Designing a nanobody against a YafQ family toxin

A cysteine set in a loop stands out at this site on the target, a YafQ family toxin from a type II toxin-antitoxin system of Pseudomonas aeruginosa. The binder is a nanobody (VHH).

Target sequence: MNREAVLHEQFKRELHNEKQAGRDLTKLKQAMQILSQGGVLPFEYCDGPLVSGQGSHTCVVGIGLHLIYKVDVEMGWVVFARLGSSSIFE

Starting nanobody: QVQLQESGGGLVQPGGSLRLSCAASGFVSRILFMRWYRQAPGEEREFVAFILRKKGITNYADSVKGRFTISRDNGKNTLYLQMNSLKPEDTAVYFCVAIDKEGQPSWGQGTQVTVSS

In silico complex, binder last:
Amino acid sequence: MNREAVLHEQFKRELHNEKQAGRDLTKLKQAMQILSQGGVLPFEYCDGPLVSGQGSHTCVVGIGLHLIYKVDVEMGWVVFARLGSSSIFE
Amino acid sequence: QVQLQESGGGLVQPGGSLRLSCAASGFVSRILFMRWYRQAPGEEREFVAFILRKKGITNYADSVKGRFTISRDNGKNTLYLQMNSLKPEDTAVYFCVAIDKEGQPSWGQGTQVTVSS
Repeated sequence: MNREAVLHEQFKRELHNEKQAGRDLTKLKQAMQILSQGGVLPFEYCDGPLVSGQGSHTCVVGIGLHLIYKVDVEMGWVVFARLGSSSIFE
Repeated sequence: QVQLQESGGGLVQPGGSLRLSCAASGFVSRILFMRWYRQAPGEEREFVAFILRKKGITNYADSVKGRFTISRDNGKNTLYLQMNSLKPEDTAVYFCVAIDKEGQPSWGQGTQVTVSS
């Protein structure tokens, strides 16, 4: 069951910054593909809920690289919200 | 580089309580998250509870909300899971994981919880 991928403006800026830094984004691309296909991330992504009852998740998509995403079940979306170092949790 | 040791599992009657401990050692200052997961026989690992070390934010799976409480002791690197009102469905091996700022996970060996009359 596919989900529509929605990129939050902050995620777009953060992704651009990571691309400019030459970051290896292979694991991120794989994660986004799995989530957009309606899948659940493999265990090695260390995926888990971030905010109770809101569908927000955090996972690891590279060395020192964290993704925050949200599944909106009502709309059938996966929203990519944040990308970056552990500082995105501060 | 972070080592985790779970303890406190055992056999308990439905409606009973257990407190699990997860002692962290090694380079514990780098820990970003700590979580509890569980795995019943023939099933995938299931998220149970989460704590964000820096902000103290907690989160729980819907199936355990109101019954389980995650906490940590002051000054020690020990994570606790207080499990109240236990049900047969809570029977599983419970795993602790610490995820550092680089995203590297360190897993404990697990502790068995069995809820049976």

Numbering runs sequentially along each chain, with no antibody scheme. The loop cysteine is the target's Cys46, and the site also takes in strand and helix residues. All structures and binding outcomes here are computed predictions, and none has been measured. Every substitution is in the nanobody, and each variant is built on and compared with the running best, initially the starting design.

1. What happens when F33E and R35Y in CDR1 are combined with G103T in CDR3? The variant ranks far worse and is dropped. In the starting design, Phe33 rests against the target's Thr58 and Phe89, Arg35 hydrogen-bonds to the backbone of Cys46, and Gly103 grazes Val60, Gly64 and His66. The variant cannot be placed reliably. Trading an aromatic ring for a charge may be costly, but any of the three changes could be responsible.

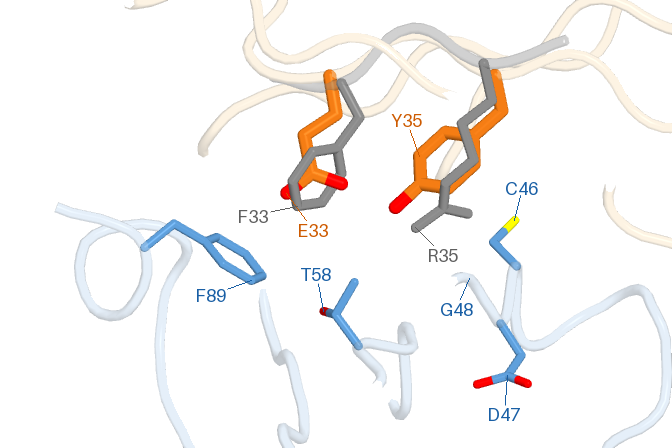
R35Y and F33E near target Cys46, Thr58 and Phe89, with old side chains gray, new ones orange and target residues blue. Each close-up shows one of several predicted models, with close polar atoms joined by dashes; a bond that most other predictions lack is treated as absent in the text.

2. How does N59Y in CDR2 fare? Its predicted effect is negative, so Asn59 stays. The asparagine touches and hydrogen-bonds to the target's Ser52, while the tyrosine variant has no dependable binding arrangement. A large ring may be a poor substitute for a compact amide beside this loop.

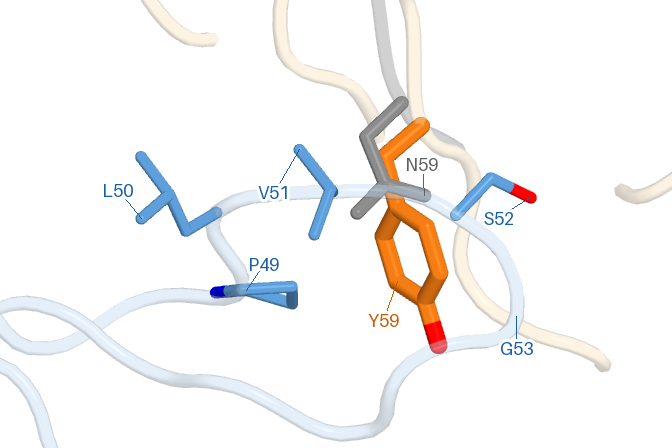
N59Y beside the target loop from Pro49 to Gly53.

3. What comes of K101R with E102S in CDR3? The pair ranks far worse and is discarded. Lys101 lies against the target's Ser86 and bonds through its backbone to His66; Glu102 touches Ile63 and makes a backbone-to-backbone hydrogen bond with Gly64. New side chains could in principle preserve such bonds, and with the variant's position uncertain, the contacts leave the drop unexplained.

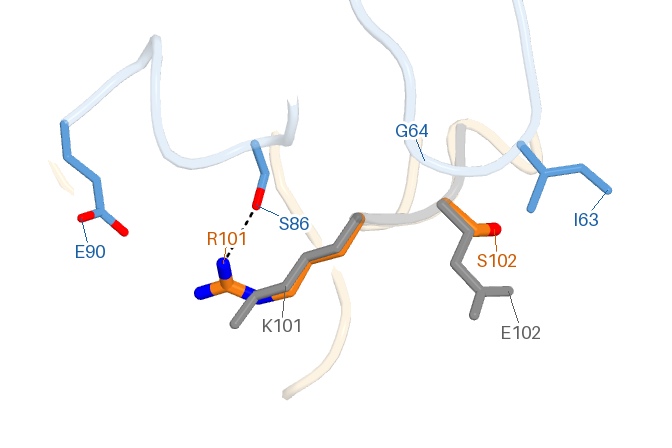
E102S and K101R with target Ile63, Gly64, Ser86 and Glu90.

4. Where do I99V and K101Y, both in CDR3, leave the design? It ranks worse, and the starting design remains the running best. Valine shortens the side chain that meets the target's Cys46, and tyrosine puts a ring where lysine meets Ser86. No trustworthy model of the complex emerges, so neither change can be singled out.

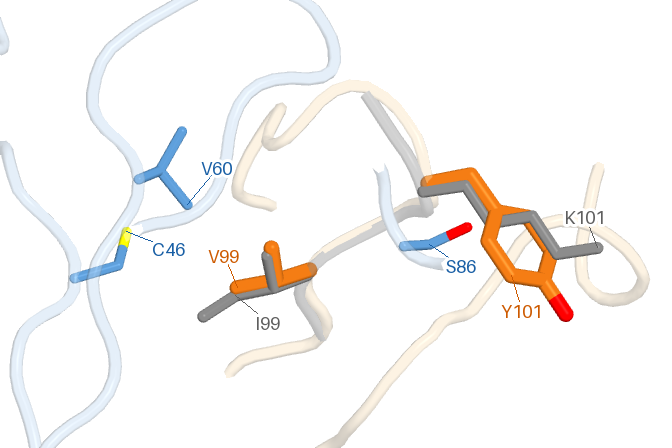
K101Y and I99V with target Cys46, Val60 and Ser86.

5. What about F33Y in CDR1 together with K101Y? The predicted effect is positive, and this becomes the running best. Tyr33 keeps the contact with the target's Thr58 but gives up Phe89. Tyr101, like the lysine, touches Ser86 and holds the backbone bond to His66. No added contact explains the gain, and since K101Y also appears in variant 4, its value may depend on the accompanying changes.

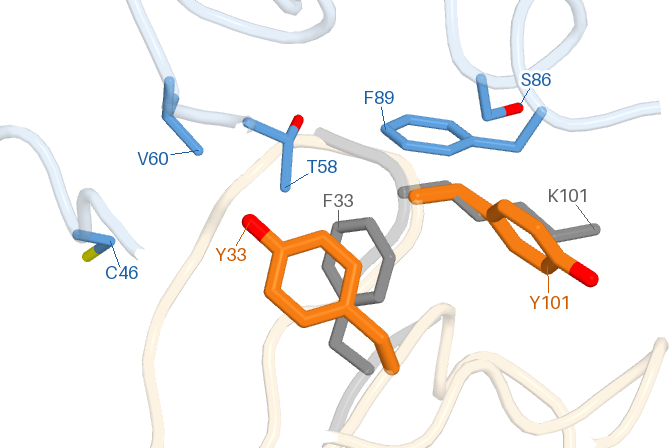
K101Y and F33Y among target Cys46, Thr58, Ser86 and Phe89.

6. How does the design respond to L32I in CDR1 and G103S in CDR3? It ranks far worse, and neither is kept. Leu32 sits against the target's Ser86 and Phe89, and Gly103 only brushes Val60 and His66. The variant's placement is unreliable. Branching closer to the backbone at 32 or a hydroxyl at 103 might disturb the fit.

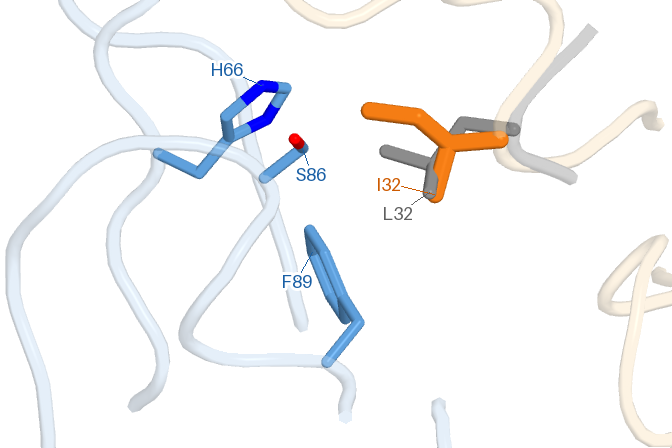
L32I near target His66, Ser86 and Phe89.

7. What does N59K do? The predicted effect is strongly negative, and Asn59 is retained. In the running best it nestles against the target's Leu50 and Val51; with lysine, no convincing complex is found. Together with N59Y, this suggests that the spot suits a short, neutral side chain more than a long or bulky one.

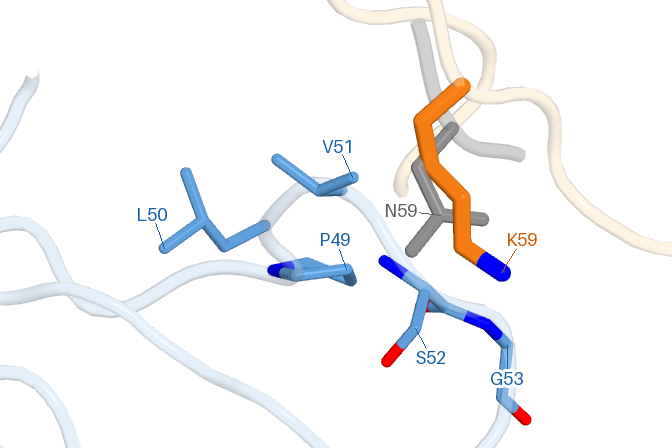
N59K alongside target Pro49, Leu50, Val51 and Ser52.

8. How do F50Y in CDR2 and I99F and Y101H in CDR3 rank together? They rank far worse and are set aside. Beforehand, Phe50 meets the target's Leu50, Ile99 meets Cys46, and Tyr101 engages Ser86 and His66. Afterwards, the binding geometry is uncertain. A ring at 99 could crowd the cysteine, though the added hydroxyl at 50 and the smaller ring at 101 are also candidates.

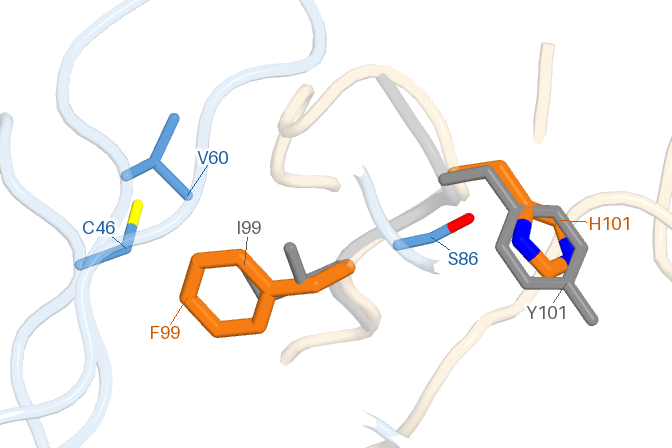
Y101H and I99F, laid onto the earlier design's pose, with target Cys46, Val60 and Ser86.

9. What follows from L32K with Y101R? A large negative effect is predicted, so the running best stands. Both substitutions bring positive charge to positions touching the target's Ser86, and the first removes a hydrophobic partner for Phe89. That chemistry may suit this patch poorly, but there is no reliable model to check it against.

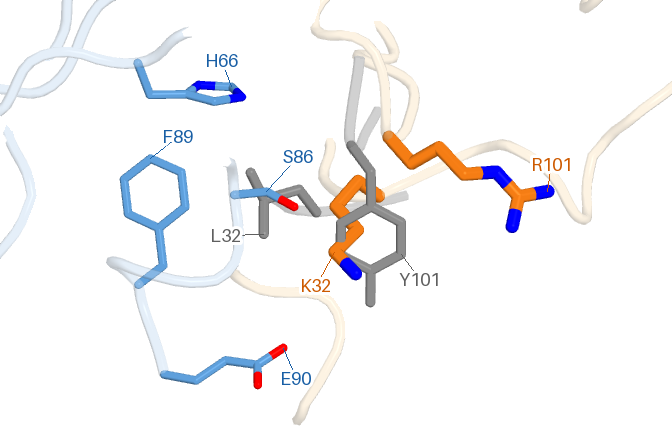
L32K and Y101R near target His66, Ser86, Phe89 and Glu90.

10. What is the result of L32F, Y33T and F50Y? This variant ranks far worse and goes no further. It enlarges the side chain by the target's Phe89, removes the ring against Thr58 and adds a hydroxyl by Leu50. Its contacts cannot be assigned with confidence, and the three effects cannot be separated.

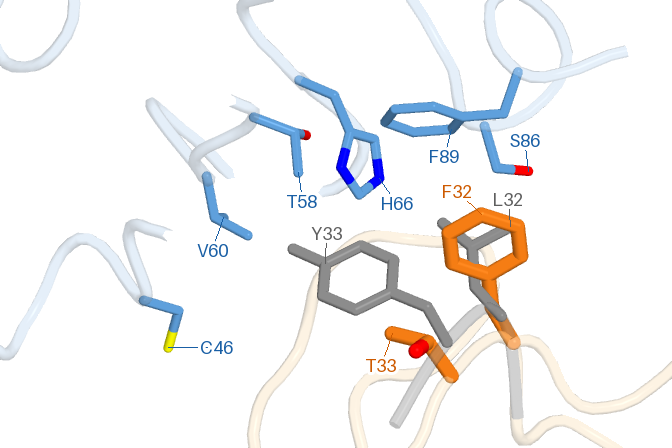
L32F and Y33T with target Cys46, Thr58, Ser86 and Phe89.

11. How does I99V fare alongside G103A? The variant ranks better and takes over as the running best. Val99 touches the target's Val60 as well as Cys46. Where glycine made only glancing contact, Ala103 settles against Val60, Gly64, Leu65 and His66. Arg35 also gains a hydrogen bond to the Gly48 backbone, and framework Trp107 reaches Cys46. The alanine methyl plausibly fills a small hollow, but the credit belongs to the pair, and I99V is also part of the lower-ranked variant 4.

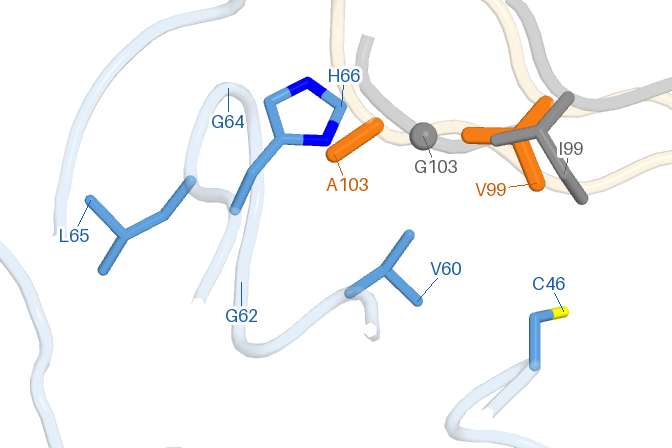
G103A and I99V with target Cys46, Val60, Gly64, Leu65 and His66.

12. What about N59G with A103S? The predicted effect is strongly negative, and both are rejected. Asn59 now only skims the target's Pro49, Leu50 and Val51, whereas Ala103 fits closely by Val60 and Leu65. The variant has no well-defined placement. Every variant with a hydroxyl at 103 has fared badly, hinting at a nonpolar preference, although each carries other changes.

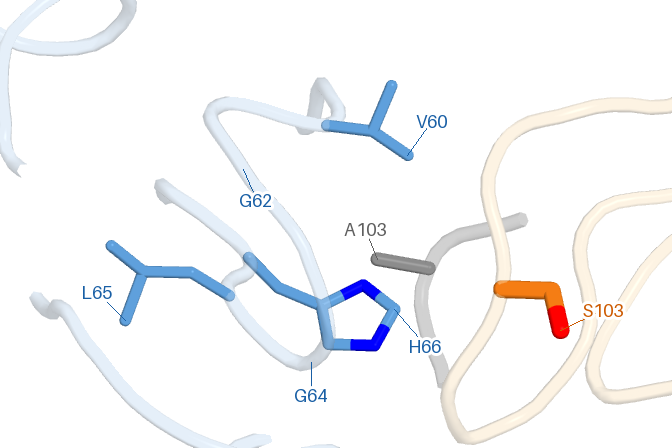
A103S, laid onto the earlier design's pose, near target Val60, Gly64, Leu65 and His66.

13. What does L32E do on its own? It ranks far worse, so Leu32 stays. Glu32 still touches the target's Ser86 and Phe89 and adds a hydrogen bond to Ser86. Tyr33 regains Phe89 and Lys54 forms a salt bridge with the target's Glu90, but Tyr101 loses its backbone bond to His66. That loss, or the cost of holding a charge against an aromatic ring, may outweigh the new interactions.

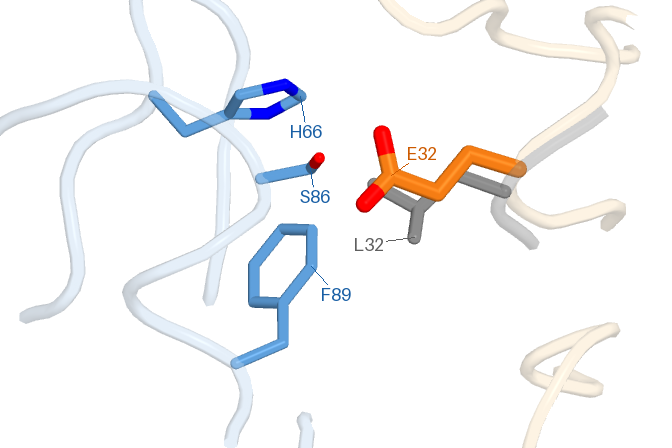
L32E beside target His66, Ser86 and Phe89.

14. How does Y33N compare? The substitution has a large negative predicted effect and is not kept. Tyr33 leans on the target's Thr58, and with asparagine the complex cannot be modelled with confidence. A small amide probably cannot cover the same surface, which fits the poor showing of variants with glutamate or threonine here.

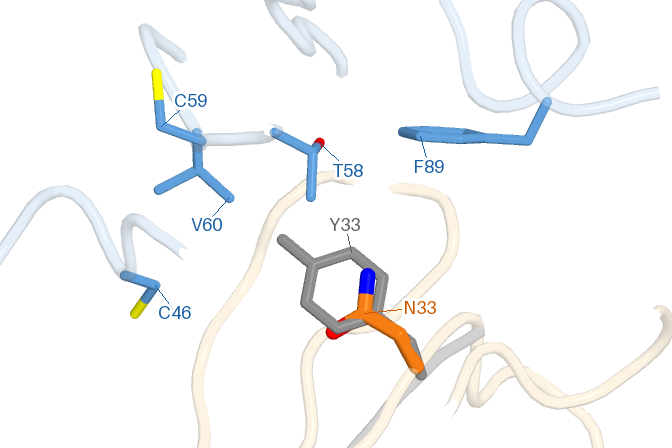
Y33N with target Cys46, Thr58, Val60 and Phe89.

15. What is the effect of R35M? The variant ranks far better and is the new running best. Arg35 touches the target's Gly48 and hydrogen-bonds to its backbone; Met35 instead lies against Cys46 and Asp47. Tyr33 gains a hydrogen bond to the Cys46 backbone and Phe50 gains contact with Gly48 and Pro49, while Leu32 loses Ser86. A flexible, uncharged side chain seems to let the target loop sit closer, without the cost of burying a charge.

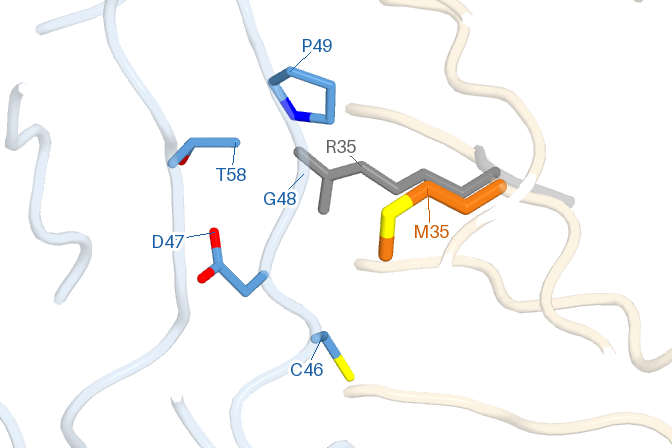
R35M against target Cys46, Asp47, Gly48 and Pro49.

16. What comes of R53L, K55Y and T58I in CDR2? The trio ranks better, and all three are carried forward. Tyr55 hydrogen-bonds to the backbone of the target's Phe89, as Lys55 does, and nanobody positions 53 and 58 have no consistent target contact before or after. The contacts do not account for the gain.

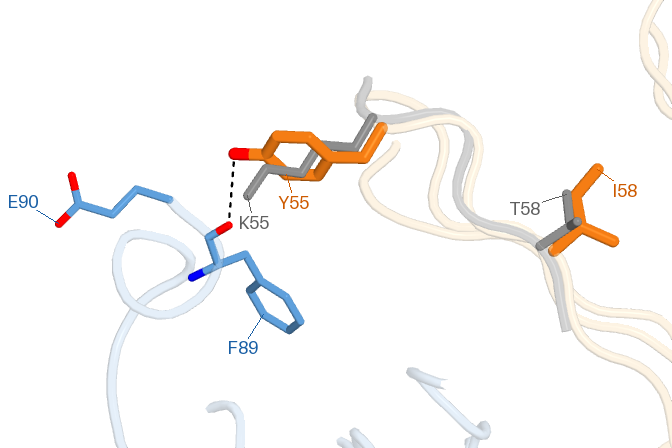
K55Y and T58I with target Phe89 and Glu90.

17. How does D100G in CDR3 fare? The predicted effect is roughly neutral, so the running best keeps Asp100. Aspartate and glycine alike only graze the target's His66, suggesting that this side chain contributes little.

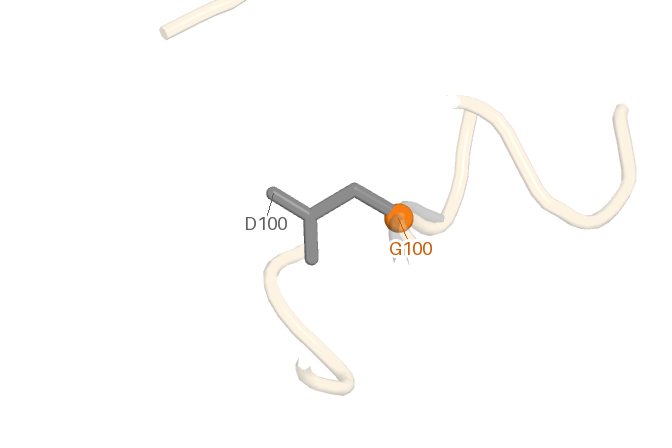
D100G, with no target residue close enough to be drawn.

The best design overall is variant 16, carrying F33Y, R35M, R53L, K55Y, T58I, I99V, K101Y and G103A. It ranks far better than the start, and its interface is predicted with confidence.

Final nanobody: QVQLQESGGGLVQPGGSLRLSCAASGFVSRILYMMWYRQAPGEEREFVAFILLKYGIINYADSVKGRFTISRDNGKNTLYLQMNSLKPEDTAVYFCVAVDYEAQPSWGQGTQVTVSS

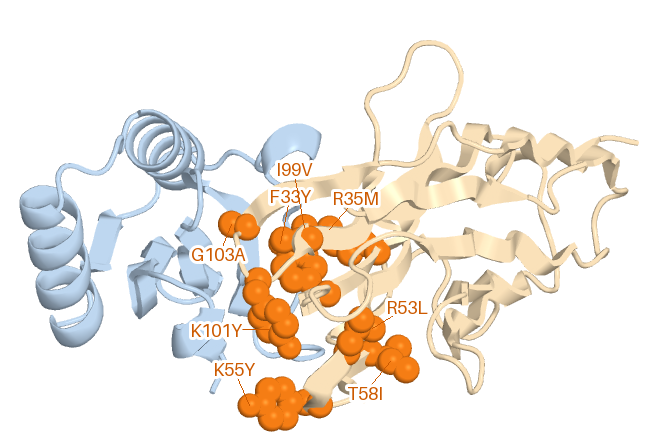
The whole final complex, with the target pale blue, the nanobody pale orange and side chains that differ from the start as orange spheres.

The predictions favor a largely uncharged surface around the target's Cys46, supplied by nanobody Met35, Val99, Pro105 and Trp107, with Tyr33 bonding to the cysteine's backbone and covering Thr58. Framework Tyr37, Arg45 and Trp107 meet the target's Phe43. Along the loop beyond the cysteine, nanobody Phe47 and Phe50 lie against Pro49, and the compact amide of Asn59 suits the backbone of target Pro49, Leu50 and Ser52.

In CDR3, the favored arrangement has a small, nonpolar Ala103 by the target's Val60 and Leu65, with backbone bonds from Tyr101 to His66 and from Glu102 to Gly64. The target's Phe89 is met by hydrophobic nanobody residues Leu32 and Leu52.

The predictions argue most directly against glutamate at nanobody position 32, asparagine at 33, arginine at 35, and lysine or tyrosine at 59. Hydroxyls at 50 or 103 and a ring at 99 are also suspect, though they appear only in combination with other changes.